Our target is the HicB-like antitoxin of toxin-antitoxin system domain-containing protein, possibly a single domain of it: MNSMDYEVLLYKDEKGVFIAECVDLPGCISDGKTKQEAITNIREAILAYLESIKKETNELHSKAEIIKITI

Our starting binder is a nanobody, numbered sequentially along its chain: EVQLVESGGGLVQPGGSLRLSCAASGVTVSRYNAGWFRQAPGKGREFVATHTSTKYGGRTNYADSVKGRFTISRDNAGNSVYLQMNSLRAEDTAVYYCLFFNMVRRPGKKYEFYWGQGTQVTVSS

Predicted complex (target, then binder):
């Protein structure tokens, strides 16, 4: 449930496959047969990537509350 | 069953070098993106280096704090990934974790993330 924007590079490889690479999350890269498929896939990949990192990080914070503070 | 075993950690003086190894079984590492992350006491797990799978050209990326000092590499025949750490500093002290992950979408399947158990690196005079 992130409200932050992620920068994604979208390009074709030599076989015409659309590649989507999240600049902000190294190694978070996906693909699709169409531009829209690649965008859908990288969105899901970003969420999975963040969830995996958060799960491993939160071993110490299992009872902590994360809140947003707007100033 | 997928198992990842890191090794190569230890105690080293500032300016020293270590080479971390991550050997995998139950998975063919060339089909996965590989990474090294680290976690110092009281901190979150942070990115160190990644090496994309063969499908994505085997490209590397590094955290700014380690660029020029650390090198990630693969040995597909040995089903392993390595992290060469040079010019080590006290702030590099952490538990280092390897990660193999697959961002290829498969219907009905979760994305795969396989983390190692961690190896301690301590940089102290």

Let's walk around the site. Along a helical stretch of the target, from N41 to E56, sit the binder's CDR3 and several framework residues. The target's strands, carrying I19, E21, I29, S30 and D31, meet CDR2 and CDR3, and its P26–C28 loop lies against CDR and framework residues alike.

Every structure and outcome here is a computational prediction, with nothing measured. Each round modifies the best design so far, which we call the reference.

## Round 1: position 111

Owing to the replacement of Y by F at position 111, the complex is predicted to strengthen. This CDR3 ring still rests on the target's E44, A45 and A48, but gives up a hydrogen bond to the backbone of N41. That suggests the nonpolar contact matters more than the hydroxyl. F111 joins the reference.

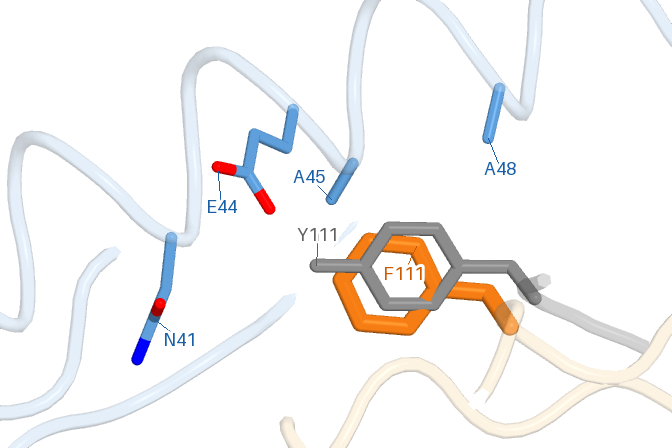
Y to F at position 111 beside the target's N41, E44, A45 and A48, with the old side chain gray, the new one orange and the target blue. The close-ups each come from a single predicted structure, whose polar contacts are dashed; the text counts only contacts that most of the models share.

## Round 2: positions 56 and 105

With Y to V at position 56 and R to H at position 105, the binder is predicted to fall far below the reference. In CDR2, Y56 covers the target's I19 and I29 and hydrogen-bonds to D31. In CDR3, R105 touches N41 and forms a salt bridge with E44. Both new residues are shorter, but without a reliable model of the complex, we can't separate their effects.

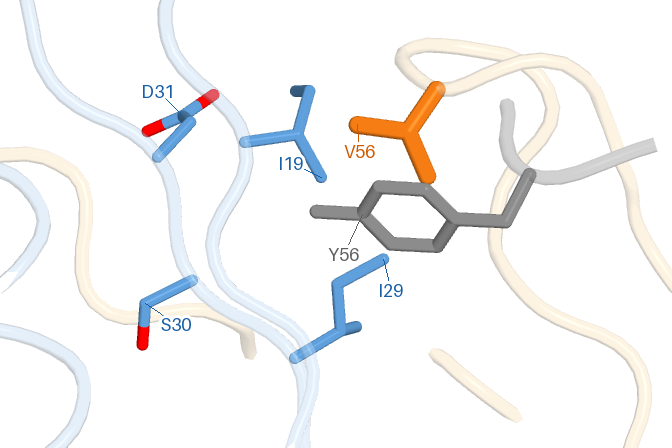
Y to V at position 56, near the target's I19, I29, S30 and D31.

## Round 3: positions 52 and 111

The computed effect of T to S at position 52 and F to L at position 111 is negative. The first removes CDR2's faint contact with the target's I29; the second keeps A45 and A48 but loses E44. Elsewhere, the binder's Y56 leaves I19 and its N61 leaves P26. The smaller side chains may simply cover too little.

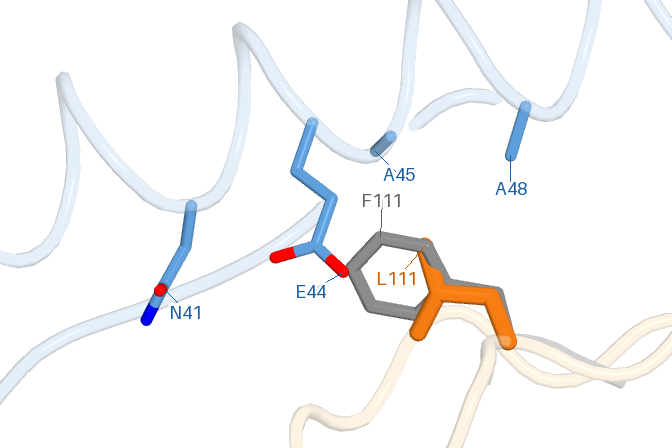
F to L at position 111, with the target's N41, E44, A45 and A48.

## Round 4: positions 33 and 101

Engineer in N to M at position 33 and F to L at position 101, and the target is expected to find a looser partner. In CDR1, M33 trades a hydrogen bond to the target's G27 backbone for contact with G27 and I29. In CDR3, L101 only grazes G27 and Y49, where the ring sat snugly. A new contact between the binder's V104 and the target's D31 apparently doesn't compensate.

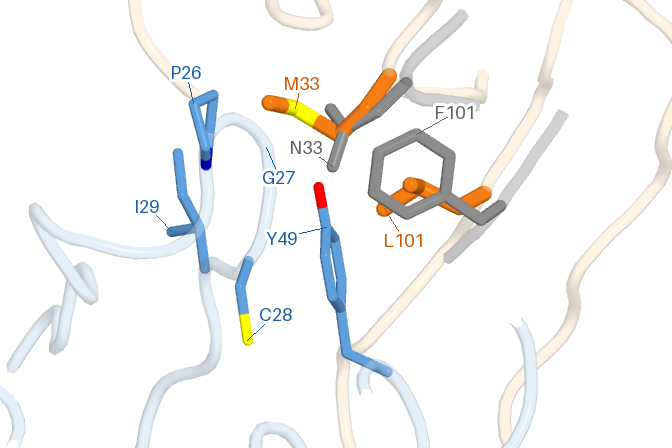
N to M at position 33 and F to L at position 101, around the target's P26–I29 and Y49.

## Round 5: positions 56 and 105

With Y to L at position 56 and R to L at position 105, the modelled grip loosens sharply. No dependable pose emerges. Leucine can provide neither the hydrogen bond to the target's D31 nor the salt bridge to E44, and it has no ring to lay over I19 and I29.

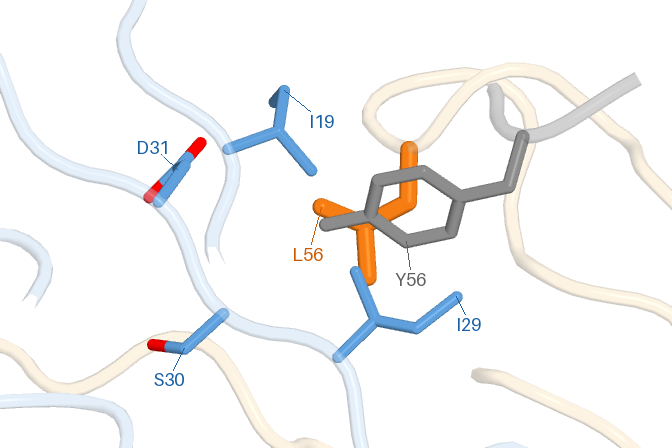
Y to L at position 56, beside the target's I19, I29, S30 and D31.

## Round 6: positions 50 and 59

If we introduce T to R at position 50 and R to Y at position 59, binding is predicted to weaken greatly. In the reference's CDR2, T50 nestles against the target's P26 and R59 pairs with E21. The variant's placement is uncertain, but crowding at P26 or the loss of that charge pair could be responsible.

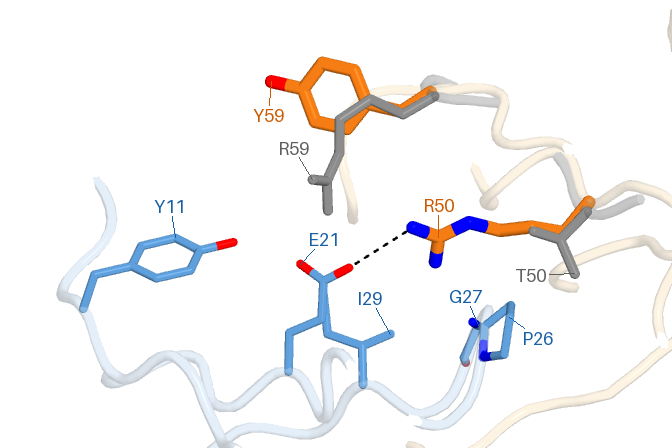
T to R at position 50 and R to Y at position 59, with the target's Y11, E21, P26, G27 and I29.

## Round 7: position 110

Owing to K to G at position 110, the predicted complex weakens. Neither residue makes lasting contact with the target, so contacts don't explain this. Perhaps glycine makes CDR3 too flexible next to F111.

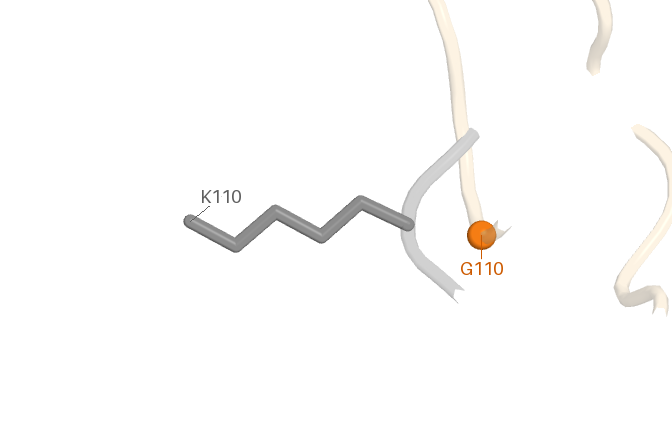
K to G at position 110, with no target residue close enough to draw.

## Round 8: positions 56 and 103

With Y to F at position 56 and M to L at position 103, the binder is predicted to outperform the reference. F56 stays on the target's I19 and I29 while dropping the hydrogen bond to D31. In CDR3, L103 keeps methionine's contacts with C28, A45 and Y49, and its backbone hydrogen bond to S30. Both suit largely nonpolar surroundings, though we can't credit either alone. We carry both forward.

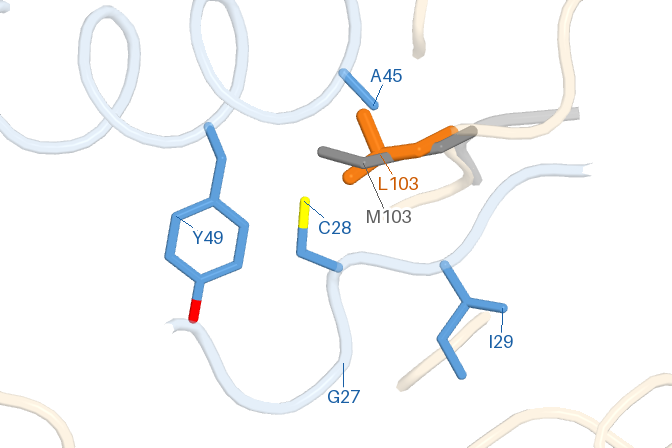
M to L at position 103, among the target's G27, C28, I29, A45 and Y49.

## Round 9: position 56

The effect of F to L at position 56 on predicted binding is strongly negative. Leucine reaches the target's I29 but misses I19, and the binder's neighboring K55 loses its salt bridge to D31. Since this replacement comes alone, we can infer that the ring matters, probably by spanning both isoleucines. That could also help explain rounds 2 and 5.

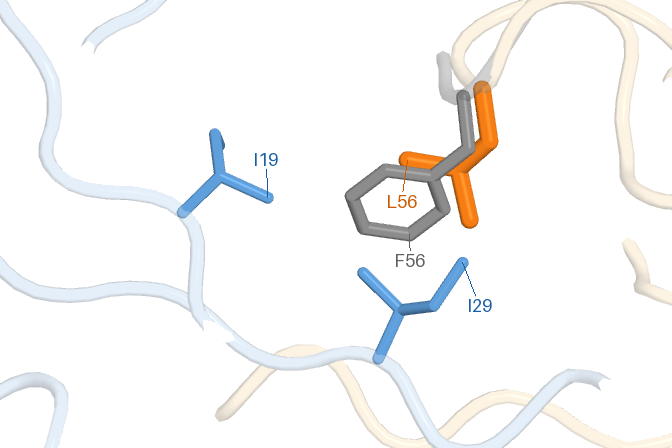
F to L at position 56, facing the target's I19 and I29.

## Round 10: positions 55 and 113

If K to R at position 55 and F to L at position 113 go in, the target should find a tighter partner, by prediction. In CDR2, R55 preserves the salt bridge to the target's D31. In CDR3, L113 keeps S52 but lets go of A48 and Y49. Less contact doesn't explain a gain, though arginine's broad charged group may suit D31. Both enter the reference.

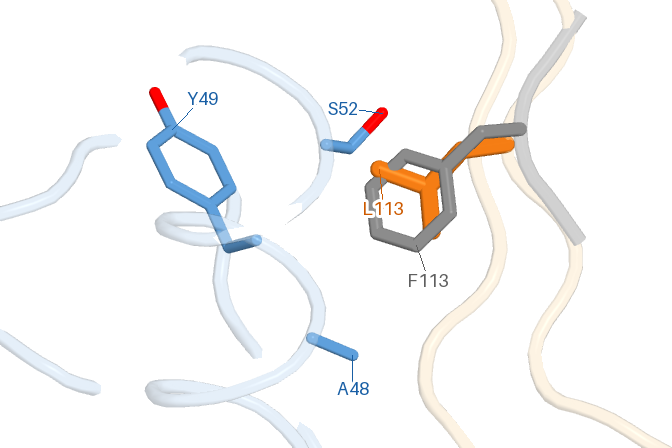
F to L at position 113, alongside the target's A48, Y49 and S52.

## Round 11: positions 55 and 111

Given R to L at position 55 and F to W at position 111, the computed grip loosens dramatically. The model can't place this variant with confidence. Leucine cannot pair with the target's D31, and tryptophan may be too bulky against E44, A45 and A48; either could be the cause.

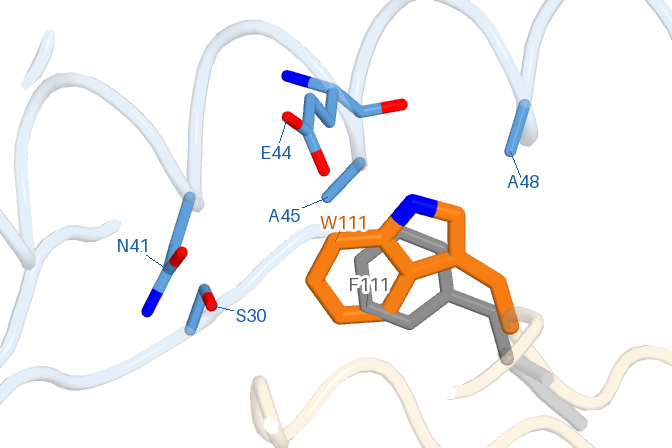
F to W at position 111, near the target's S30, N41, E44, A45 and A48.

## Round 12: positions 103 and 113

If we make L to I at position 103 and L to Q at position 113, binding is expected to weaken severely. We get no trustworthy pose. Isoleucine branches close to the backbone, which might disturb the hydrogen bond to the target's S30, while glutamine puts a polar amide where leucine meets S52.

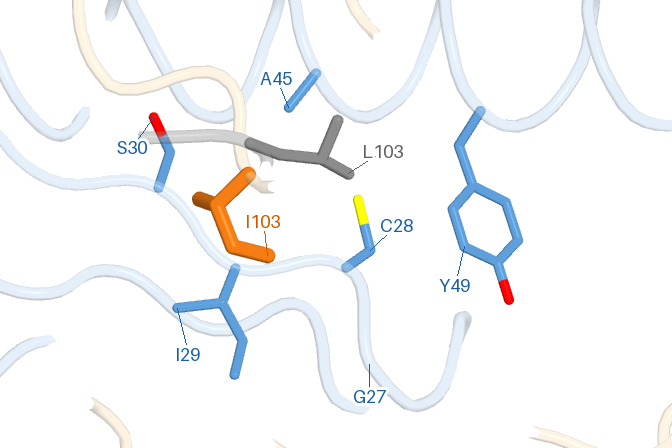
L to I at position 103, amid the target's G27–S30, A45 and Y49.

## Round 13: position 113

Owing to L to Q at position 113 alone, the modelled complex weakens greatly. Again the pose is unresolved. Although the target's S52 is polar, this spot near A48 and Y49 seems to prefer a hydrophobic side chain. Glutamine could thus account for round 12, leaving I103 unjudged.

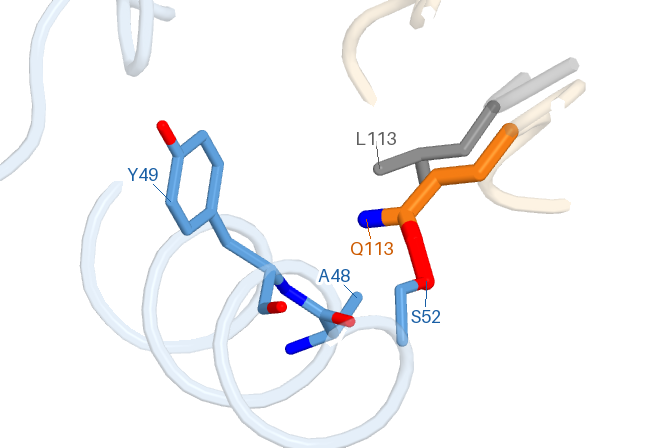
L to Q at position 113, by the target's A48, Y49 and S52.

## Round 14: positions 56 and 101

With F to D at position 56 and F to I at position 101, the binder is predicted to trail the reference badly. There is no reliable structure to inspect. Aspartate would bring negative charge to the target's I19 and I29, near the acidic D31, and isoleucine removes the ring from G27 and Y49.

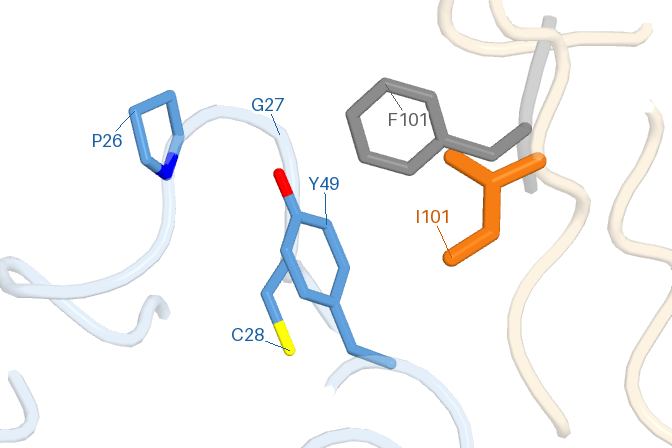
F to I at position 101, with the target's P26, G27, C28 and Y49.

## Round 15: positions 111 and 113

The predicted effect of F to H at position 111 and L to Q at position 113 is strongly negative. Both make the surface facing the target's helix more polar, and no convincing pose results. Since Q113 alone gives a large predicted loss, we learn little about histidine.

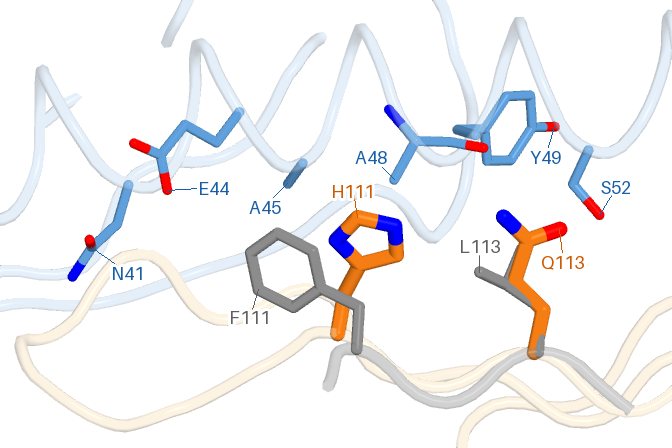
F to H at position 111 and L to Q at position 113, laid onto the earlier design's pose by the target's N41, E44, A45, A48, Y49 and S52.

## Round 16: position 34

Engineer in A to V at position 34, and the target is predicted to find an essentially unchanged partner. This CDR1 position has no consistent target contact either way, and seems to tolerate the extra bulk. The reference keeps alanine.

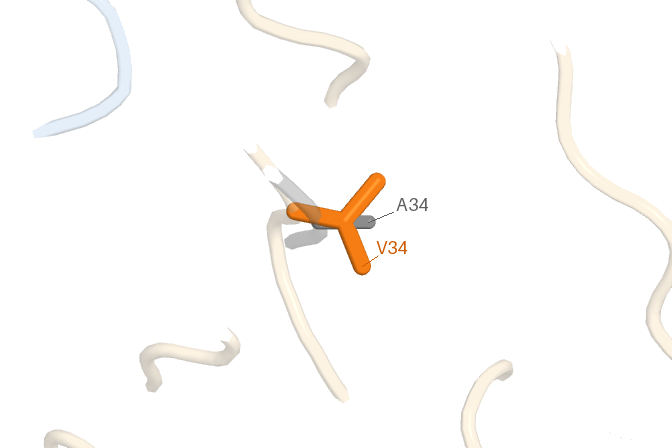
A to V at position 34, with no target residue near enough to show.

## Round 17: positions 101 and 113

With F to Y at position 101 and L to F at position 113, the predicted grip loosens. Y101 keeps its contacts and hydrogen-bonds to the target's G27 backbone, while the binder's N33 loses its bond there, suggesting competition. F113 regains A48 and Y49, but L103 loses Y49. The binder's T50 and F56 also pick up G27 and S30, respectively. So added contacts need not help, and we can't single out either replacement.

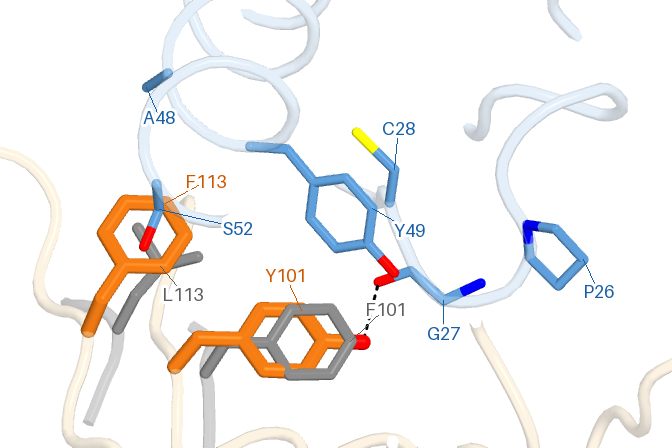
F to Y at position 101 and L to F at position 113, with the target's P26–C28, A48, Y49 and S52.

## What this target wants

The best design overall comes from round 10 and carries R55, F56, L103, F111 and L113. It is predicted to bind far better than the start, with a confidently modelled interface: EVQLVESGGGLVQPGGSLRLSCAASGVTVSRYNAGWFRQAPGKGREFVATHTSTRFGGRTNYADSVKGRFTISRDNAGNSVYLQMNSLRAEDTAVYYCLFFNLVRRPGKKFELYWGQGTQVTVSS

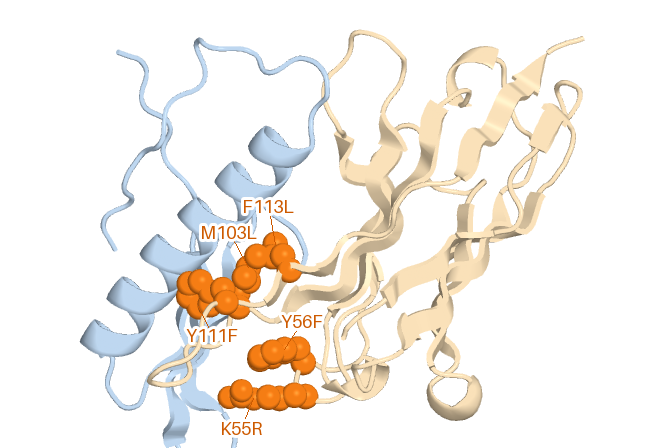
The final complex, with the target pale blue, the binder pale orange and side chains that differ from the start as orange spheres.

The predictions favor hydrophobic side chains of fitting size: phenylalanine at binder position 56 over the target's I19 and I29, and at 111 against its helix. They also support F101 at G27 and Y49, L103 at C28, A45 and Y49, and L113 at S52, though these choices rest largely on paired replacements.

Around that core, the favored design pairs the binder's R55, R59 and R105 with the target's D31, E21 and E44, and keeps N33 bonded to G27 and T50 against P26. Framework residues F37, R45, F47, N61 and W115 also make contact, but are untested.

Above all, the predictions argue against losing the ring at 56, putting glutamine at 113 or putting glycine at 110. Every variant that gives up one of those three salt bridges also fares much worse in prediction, though always alongside another change.